Scientist: The target is endoribonuclease Nob1.

Target sequence: MLVLDTSAILSGKFFGSNIATSPKVIEEIKPKGHSWRLLEYMKSVGMEIVEPPEEAIKIVERAAEKTGDLANLSQTDIEVLALAYYLKATLLTDDYSMQNVARELSIKYKSIIEEGIKEKFYWIFKCKSCGKVFEKFHKICPICGGKIKRIKKD

Starting minibinder: SILARNRMRLNRGLRMLSKTLQIEDEMRRNGDDNRASRARLRRIFRALIDFIESALADEPHDPADQGAIALLGTAAARLKASIAASEAIDNQ

Backbone model:
């Protein structure tokens, strides 16, 4: 289970049913345009939106006060941290203040940049007819109906 | 720049398409051929189509991106046909 902050969602690199975010992250995204459509797709493939309990929020606020990061964290950041605490999930963020508070609370965390590198988008399947390359295997080219062949990525 | 932003959006569309086809293949391998599975797939297809059409409408596009534009346009059309066929099955 991964808990995503706003930047992790907007990176457009993390899709699936084993991810969650807070309602306040959703509220930061305008209800129209490109980012909203990305969000709607992520929800359709299984991203969960979960309200953290008030006690988890209070625990995060106390920890942020103790680390000296409270002034650097928005209410959205606090909710995302609280959600990761509550779900015992791994937090995905590049924000240093969030990482400090996560460390104080023994919340596992990973860098968006480092995890985004691991989520490489490779053209590893190629249509023999039209020459288009796809990240994942397809039996039939979704464009021309031609046969797909695996190609070696670098 | 506007061209770089629009290229990023096309590339996101390609990633979303690849993931969507993976989900479809996984559902087929698992024998998930029921009303609930078909309805779920239609929701995913509609969200993807909506994203693709928005990305294609965001002009200008770099001429180097014509391949991605054509691929996404054809994919959107095929996804719409798949939705219609899927709805016909569930409405019989």
């Amino acid at each position: 289970m991964l808990v995503l902050d706003t930047s992790a969602i907007l990176s457009g690199k993390f899709f699936g049913s084993n991810i969650a975010t807070s309602p306040k992250v959703i509220e930061e995204i305008k209800p129209k345009g490109h980012s909203w459509r990305l969000l709607e797709y992520m929800k359709s493939v299984g991203m969960e939106i979960v309200e953290p309990p008030e006690e988890a929020i209070k625990i995060v606020e106390r920890a942020a006060e103790k680390t000296g990061d409270l002034a650097n964290l928005s209410q959205t950041d606090i909710e995302v941290l609280a959600l990761a605490y509550y779900l015992k999930a791994t937090l995905l963020t590049d924000d240093y203040s969030m990482q400090n508070v996560a460390r104080e609370l023994s919340i596992k965390y990973k860098s968006i940049i480092e995890e985004g590198i691991k989520e490489k988008f490779y053209w590893i399947f190629k249509c023999k007819s039209c020459g288009k390359v796809f990240e994942k295997f397809h039996k039939i080219c979704p464009i021309c109906g031609g046969k797909i062949k695996r190609i070696k990525k670098d | 720049s506007i061209l770089a932003r629009n290229r990023m959006r096309l590339n996101r569309g390609l990633r979303m398409l690849s993931k969507t086809l993976q989900i479809e293949d996984e559902m087929r391998r698992n024998g998930d051929d029921n009303r609930a599975s078909r309805a779920r797939l239609r929701r995913i297809f509609r969200a993807l189509i909506d994203f693709i059409e928005s990305a294609l409408a965001d002009e200008p596009h770099d001429p180097a991106d014509q391949g991605a534009i054509a691929l996404l346009g054809t994919a959107a059309a095929r996804l719409k046909a798949s939705i219609a066929a899927s709805e016909a099955i569930d409405n019989q």

Every structure and binding outcome here comes from computation rather than experiment.

Is binding to the target enhanced by the binder's R15K and K19R variant?

Colleague: No, predicted binding is greatly diminished. In the binder's first helix, Arg15 rests against target Phe121, and Lys19 against target Phe15. Both substitutions keep the positive charge, yet the variant has no reliable docking position. Side-chain shape may matter, though neither substitution can be blamed alone.

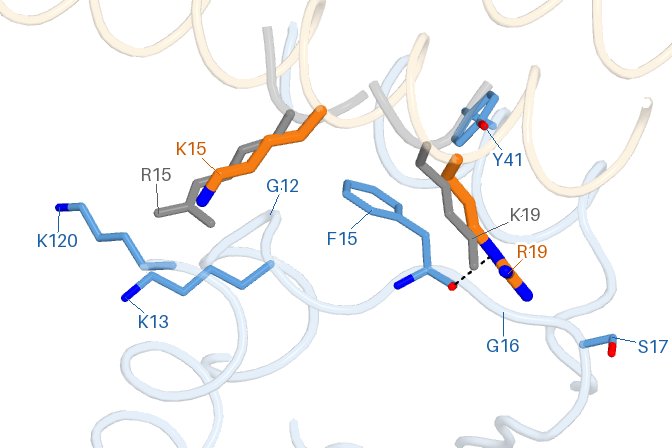
R15K and K19R, with old side chains gray, new ones orange, and target residues including Lys13, Phe15 and Tyr41 blue. Dashes in these pictures mark polar contacts in a single prediction; the text follows the consensus of the predictions, so the two can differ.

Scientist: Is the effect of I44D with L71I on affinity positive, negative, or null?

Colleague: Strongly negative, in the prediction. Binder Ile44, in the second helix, lies against target Ser44 and Val45, while binder Leu71, in the third, has no consistent partner. The variant cannot be placed with confidence. A carboxylate beside nonpolar Val45 is a plausible cause, but this step doesn't isolate it.

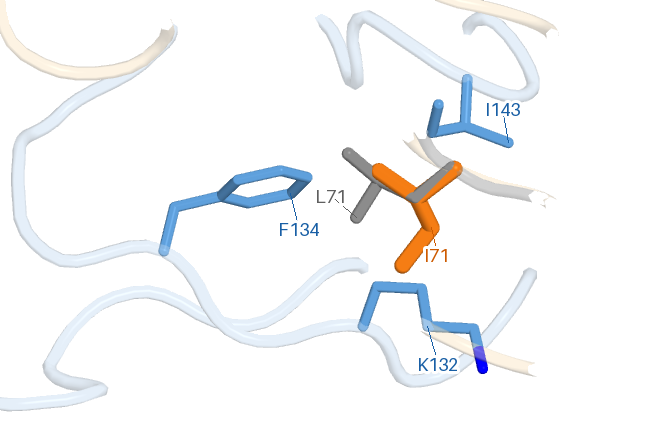
L71I overlaid on the earlier pose, with target Lys132, Phe134 and Ile143.

Scientist: Is R12F with R40Y expected to increase affinity?

Colleague: No; a large decrease is expected. Binder Arg12 hydrogen-bonds to the backbone of target Leu10, and binder Arg40 grazes target Val45. With both made aromatic, no dependable complex emerges. Phenylalanine's side chain cannot donate that hydrogen bond, but either ring might also fit poorly.

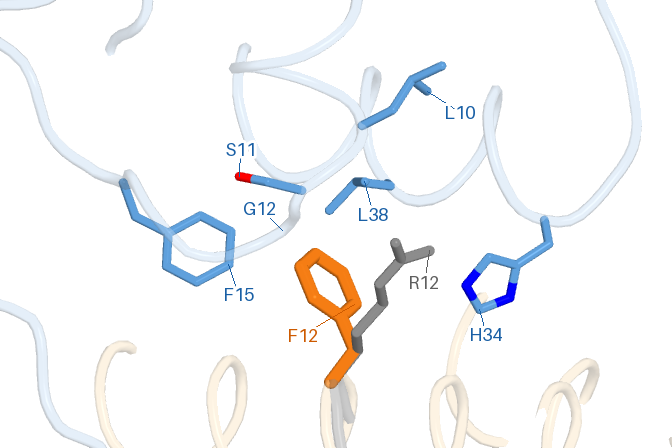
R12F overlaid on the earlier pose, with target Leu10, Gly12 and Phe15.

Scientist: Does R9Y enhance binding?

Colleague: No, modelled binding is diminished, so the starting design remains the running best. Arg9, in the binder's first helix, both lies against target His34 and hydrogen-bonds to it. Tyrosine keeps the contact but loses the bond. A new hydrogen bond from binder Ser54 to target Arg37 apparently doesn't compensate.

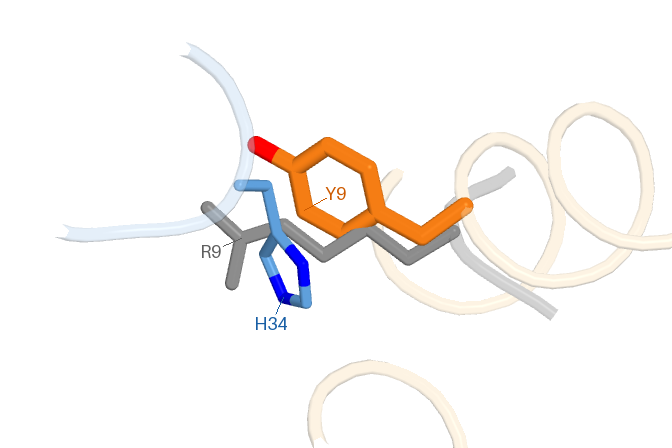
R9Y with target His34.

Scientist: Is the effect of S18N positive, negative, or null?

Colleague: Positive for predicted affinity, making this the running best. Ser18, in the binder's first helix, only brushes target Glu135, while the longer asparagine also brushes target Tyr122. The binder shifts, and its Met16 gains contact with target Leu38. That nonpolar packing may matter more than the amide's own light contacts.

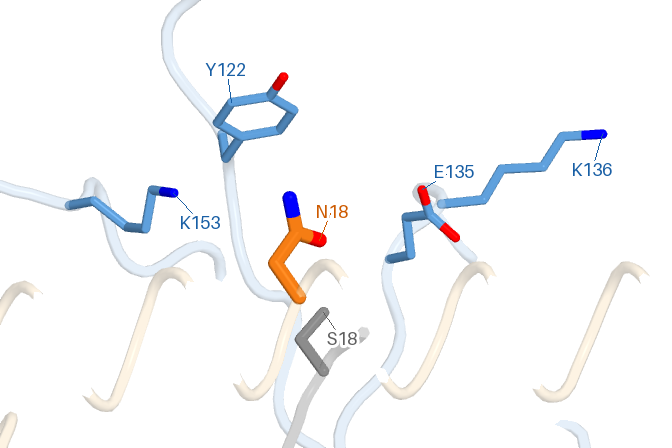
S18N with target Tyr122 and Glu135.

Scientist: Is T20W expected to increase affinity?

Colleague: No; a large decrease is expected. Thr20, in the binder's first helix, hydrogen-bonds to target Tyr41. Tryptophan removes the hydroxyl, and the docking becomes uncertain. Its large ring probably crowds a tyrosine already surrounded by binder side chains.

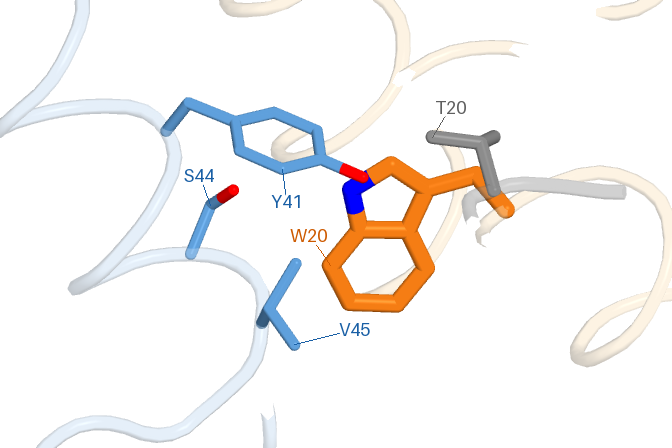
T20W overlaid on the earlier pose, with target Tyr41, Ser44 and Val45.

Scientist: Is binding enhanced by Q22R with I52L?

Colleague: No, it is predicted to fall sharply. Neither Gln22 in the binder's first helix nor Ile52 in its second touches the target consistently, yet the variant has no convincing placement. The contacts don't explain this.

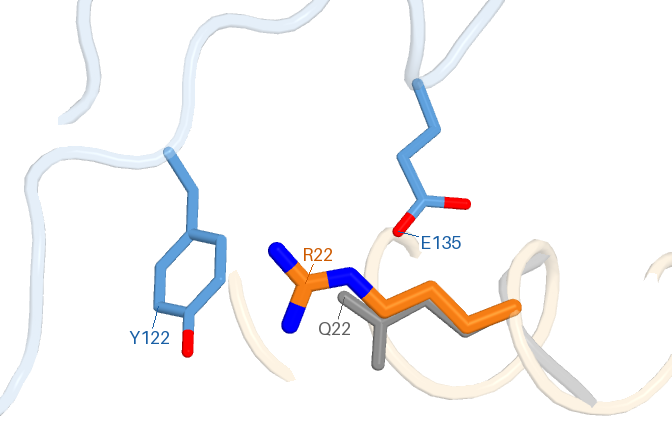
Q22R overlaid on the earlier pose, with target Tyr122 and Glu135.

Scientist: Is N18A positive, negative, or null for affinity?

Colleague: Strongly negative, as computed. Alanine at binder position 18 still skims target Glu135 but no longer reaches target Tyr122. So faint a contact hardly accounts for the drop, although the amide may help set the binder's orientation.

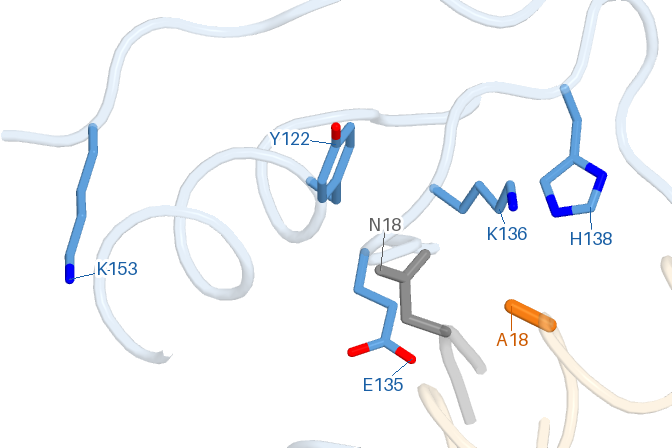
N18A with target Tyr122, Glu135 and Lys136.

Scientist: Should we expect N18L to increase affinity?

Colleague: No; a large decrease is expected. Binder Asn18's light contacts with target Tyr122 and Glu135 give way to an unreliable docking. Leucine is similar in size but nonpolar. Since serine and alanine also fare worse than asparagine, this position may need both reach and polarity.

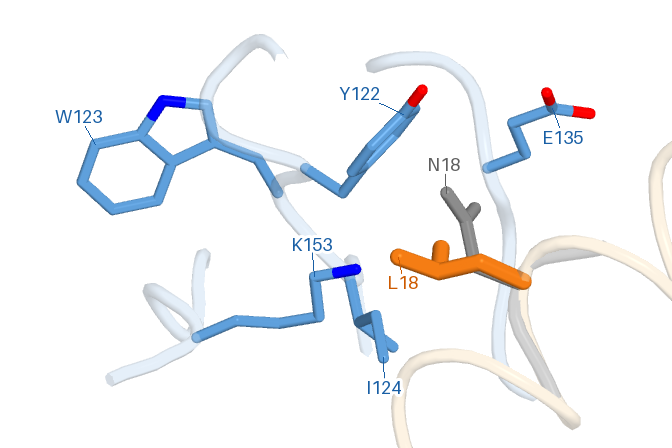
N18L overlaid on the earlier pose, with target Tyr122, Trp123 and Glu135.

Scientist: Does N18P with I44T enhance binding?

Colleague: No, predicted binding is greatly diminished. The binder gives up the Asn18 amide and shrinks the side chain that meets target Ser44 and Val45, leaving no trustworthy complex. Proline may distort the first helix, and threonine offers less nonpolar surface, but their effects can't be separated.

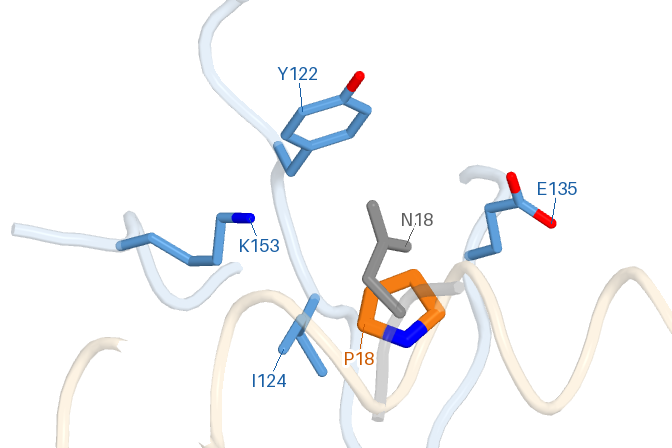
N18P overlaid on the earlier pose, with target Tyr122, Ile124 and Glu135.

Scientist: Is the effect of L21Y positive, negative, or null?

Colleague: Positive for modelled affinity, so it joins S18N in the running best. Leu21, in the binder's first helix, scarcely reaches target Val133, whereas tyrosine lies against Arg150 on a target strand. Aromatic rings pair well with arginine's flat, charged end, which may explain the gain. Binder Arg15 also regains contact with target Phe121.

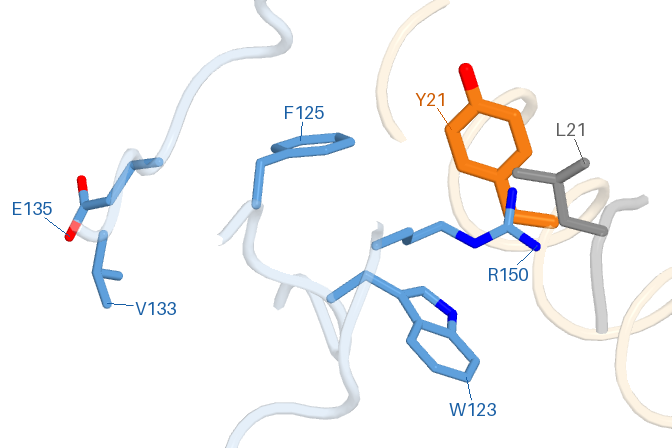
L21Y with target Trp123, Val133 and Arg150.

Scientist: Is D58I expected to increase affinity?

Colleague: No; a decrease is expected. Asp58, in a binder loop, touches target His34 and hydrogen-bonds to it. Isoleucine keeps only the touch, suggesting that the polar bond is useful here.

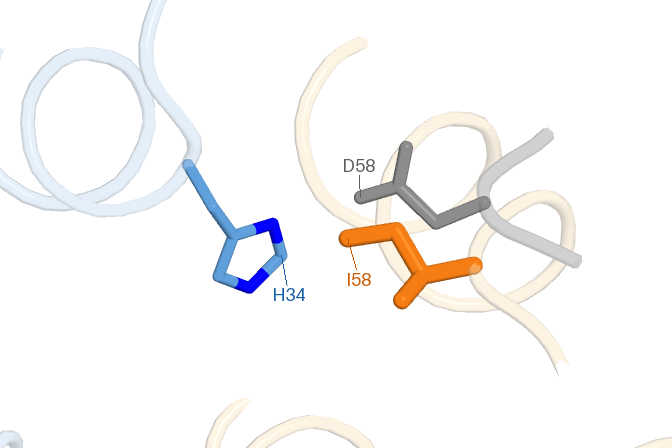
D58I with target His34.

Scientist: Is binding enhanced by L71Y?

Colleague: No, computed binding is much diminished. Binder Leu71 has no regular target partner in the running best, and with tyrosine the binder's placement is doubtful. The contacts offer no explanation.

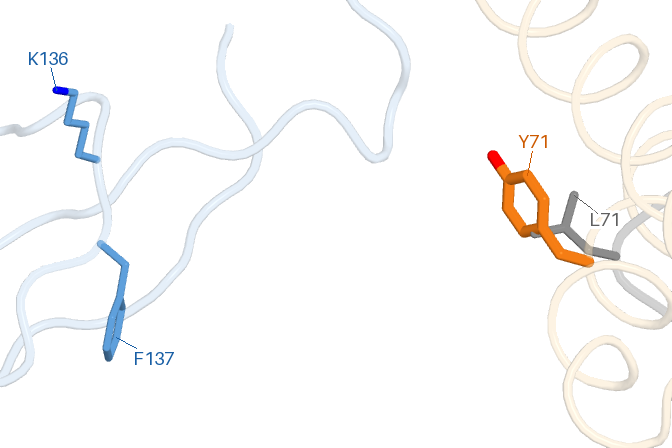
L71Y with target Lys136 and Phe137.

Scientist: On the present running best, is R9Y positive, negative, or null?

Colleague: Null: predicted affinity is about the same, and binder Arg9 stays. Tyrosine again touches target His34 without the hydrogen bond. The same substitution hurts the starting design, so its cost seems to depend on the surrounding interface.

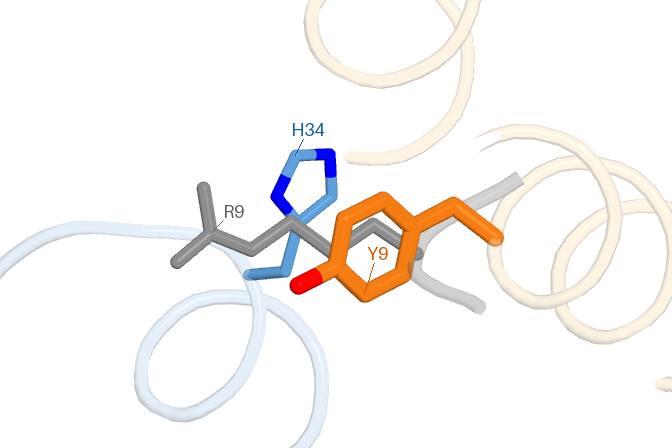
R9Y with target His34.

Scientist: Is R12I with A68D expected to increase affinity?

Colleague: Yes, an increase is expected, and both are kept. Binder position 12 trades its hydrogen bond to target Leu10 for packing against target Gly12. In the binder's third helix, Ala68 has no stable contact, while aspartate just reaches the oppositely charged target Lys136. Binder Arg15 loses its contact with target Phe121. Either substitution could supply the gain, but the Leu10 bond appears dispensable here.

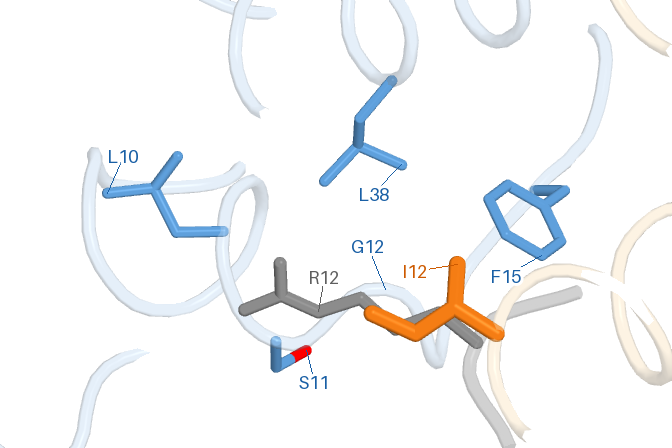
R12I with target Leu10, Ser11 and Gly12.

Scientist: Which design is best overall?

Colleague: The one carrying R12I, S18N, L21Y and A68D. It is predicted to bind far better than the start, with a confidently modelled interface.

Its sequence: SILARNRMRLNIGLRMLNKTYQIEDEMRRNGDDNRASRARLRRIFRALIDFIESALADEPHDPADQGDIALLGTAAARLKASIAASEAIDNQ

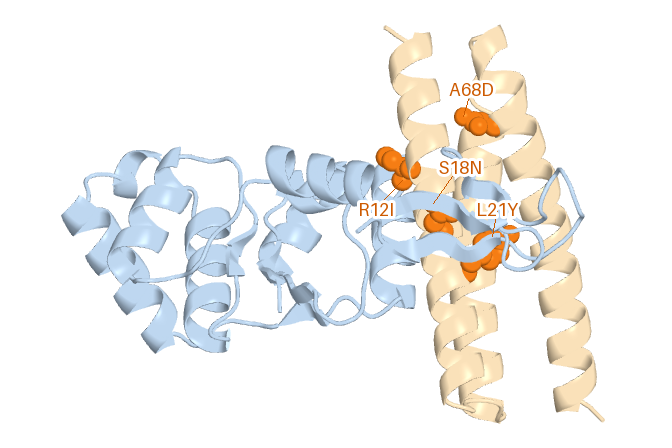
The final complex, with the target pale blue, the binder pale orange, and side chains that differ from the start as orange spheres.

Scientist: What does this target want from a binder?

Colleague: The predictions favor nonpolar coverage of target Phe15, Leu38, Tyr41 and Val45, supplied by binder Met16, Ile23, Ile44, Ala47, Leu48 and Phe51, with help from Lys19. In the final complex, binder Ile12 also meets target Gly12, and binder Leu71 meets target Phe137.

Around that patch they favor hydrogen-bonding side chains: binder Thr20 for target Tyr41, binder Arg9, Ser54 and Asp58 for target His34, Ser54 also for target Arg37, and binder Arg40 for the backbone of target Val45. They prefer asparagine at binder position 18 and tyrosine at 21, although neither is among the final design's firm contacts. Binder Ile12 and Asp68 are supported only as a pair.

On the binder, they argue against tryptophan at 20, alanine or leucine at 18, isoleucine at 58 and tyrosine at 71. Polar replacements for Ile44 also look unfavorable, though that evidence comes only from paired substitutions.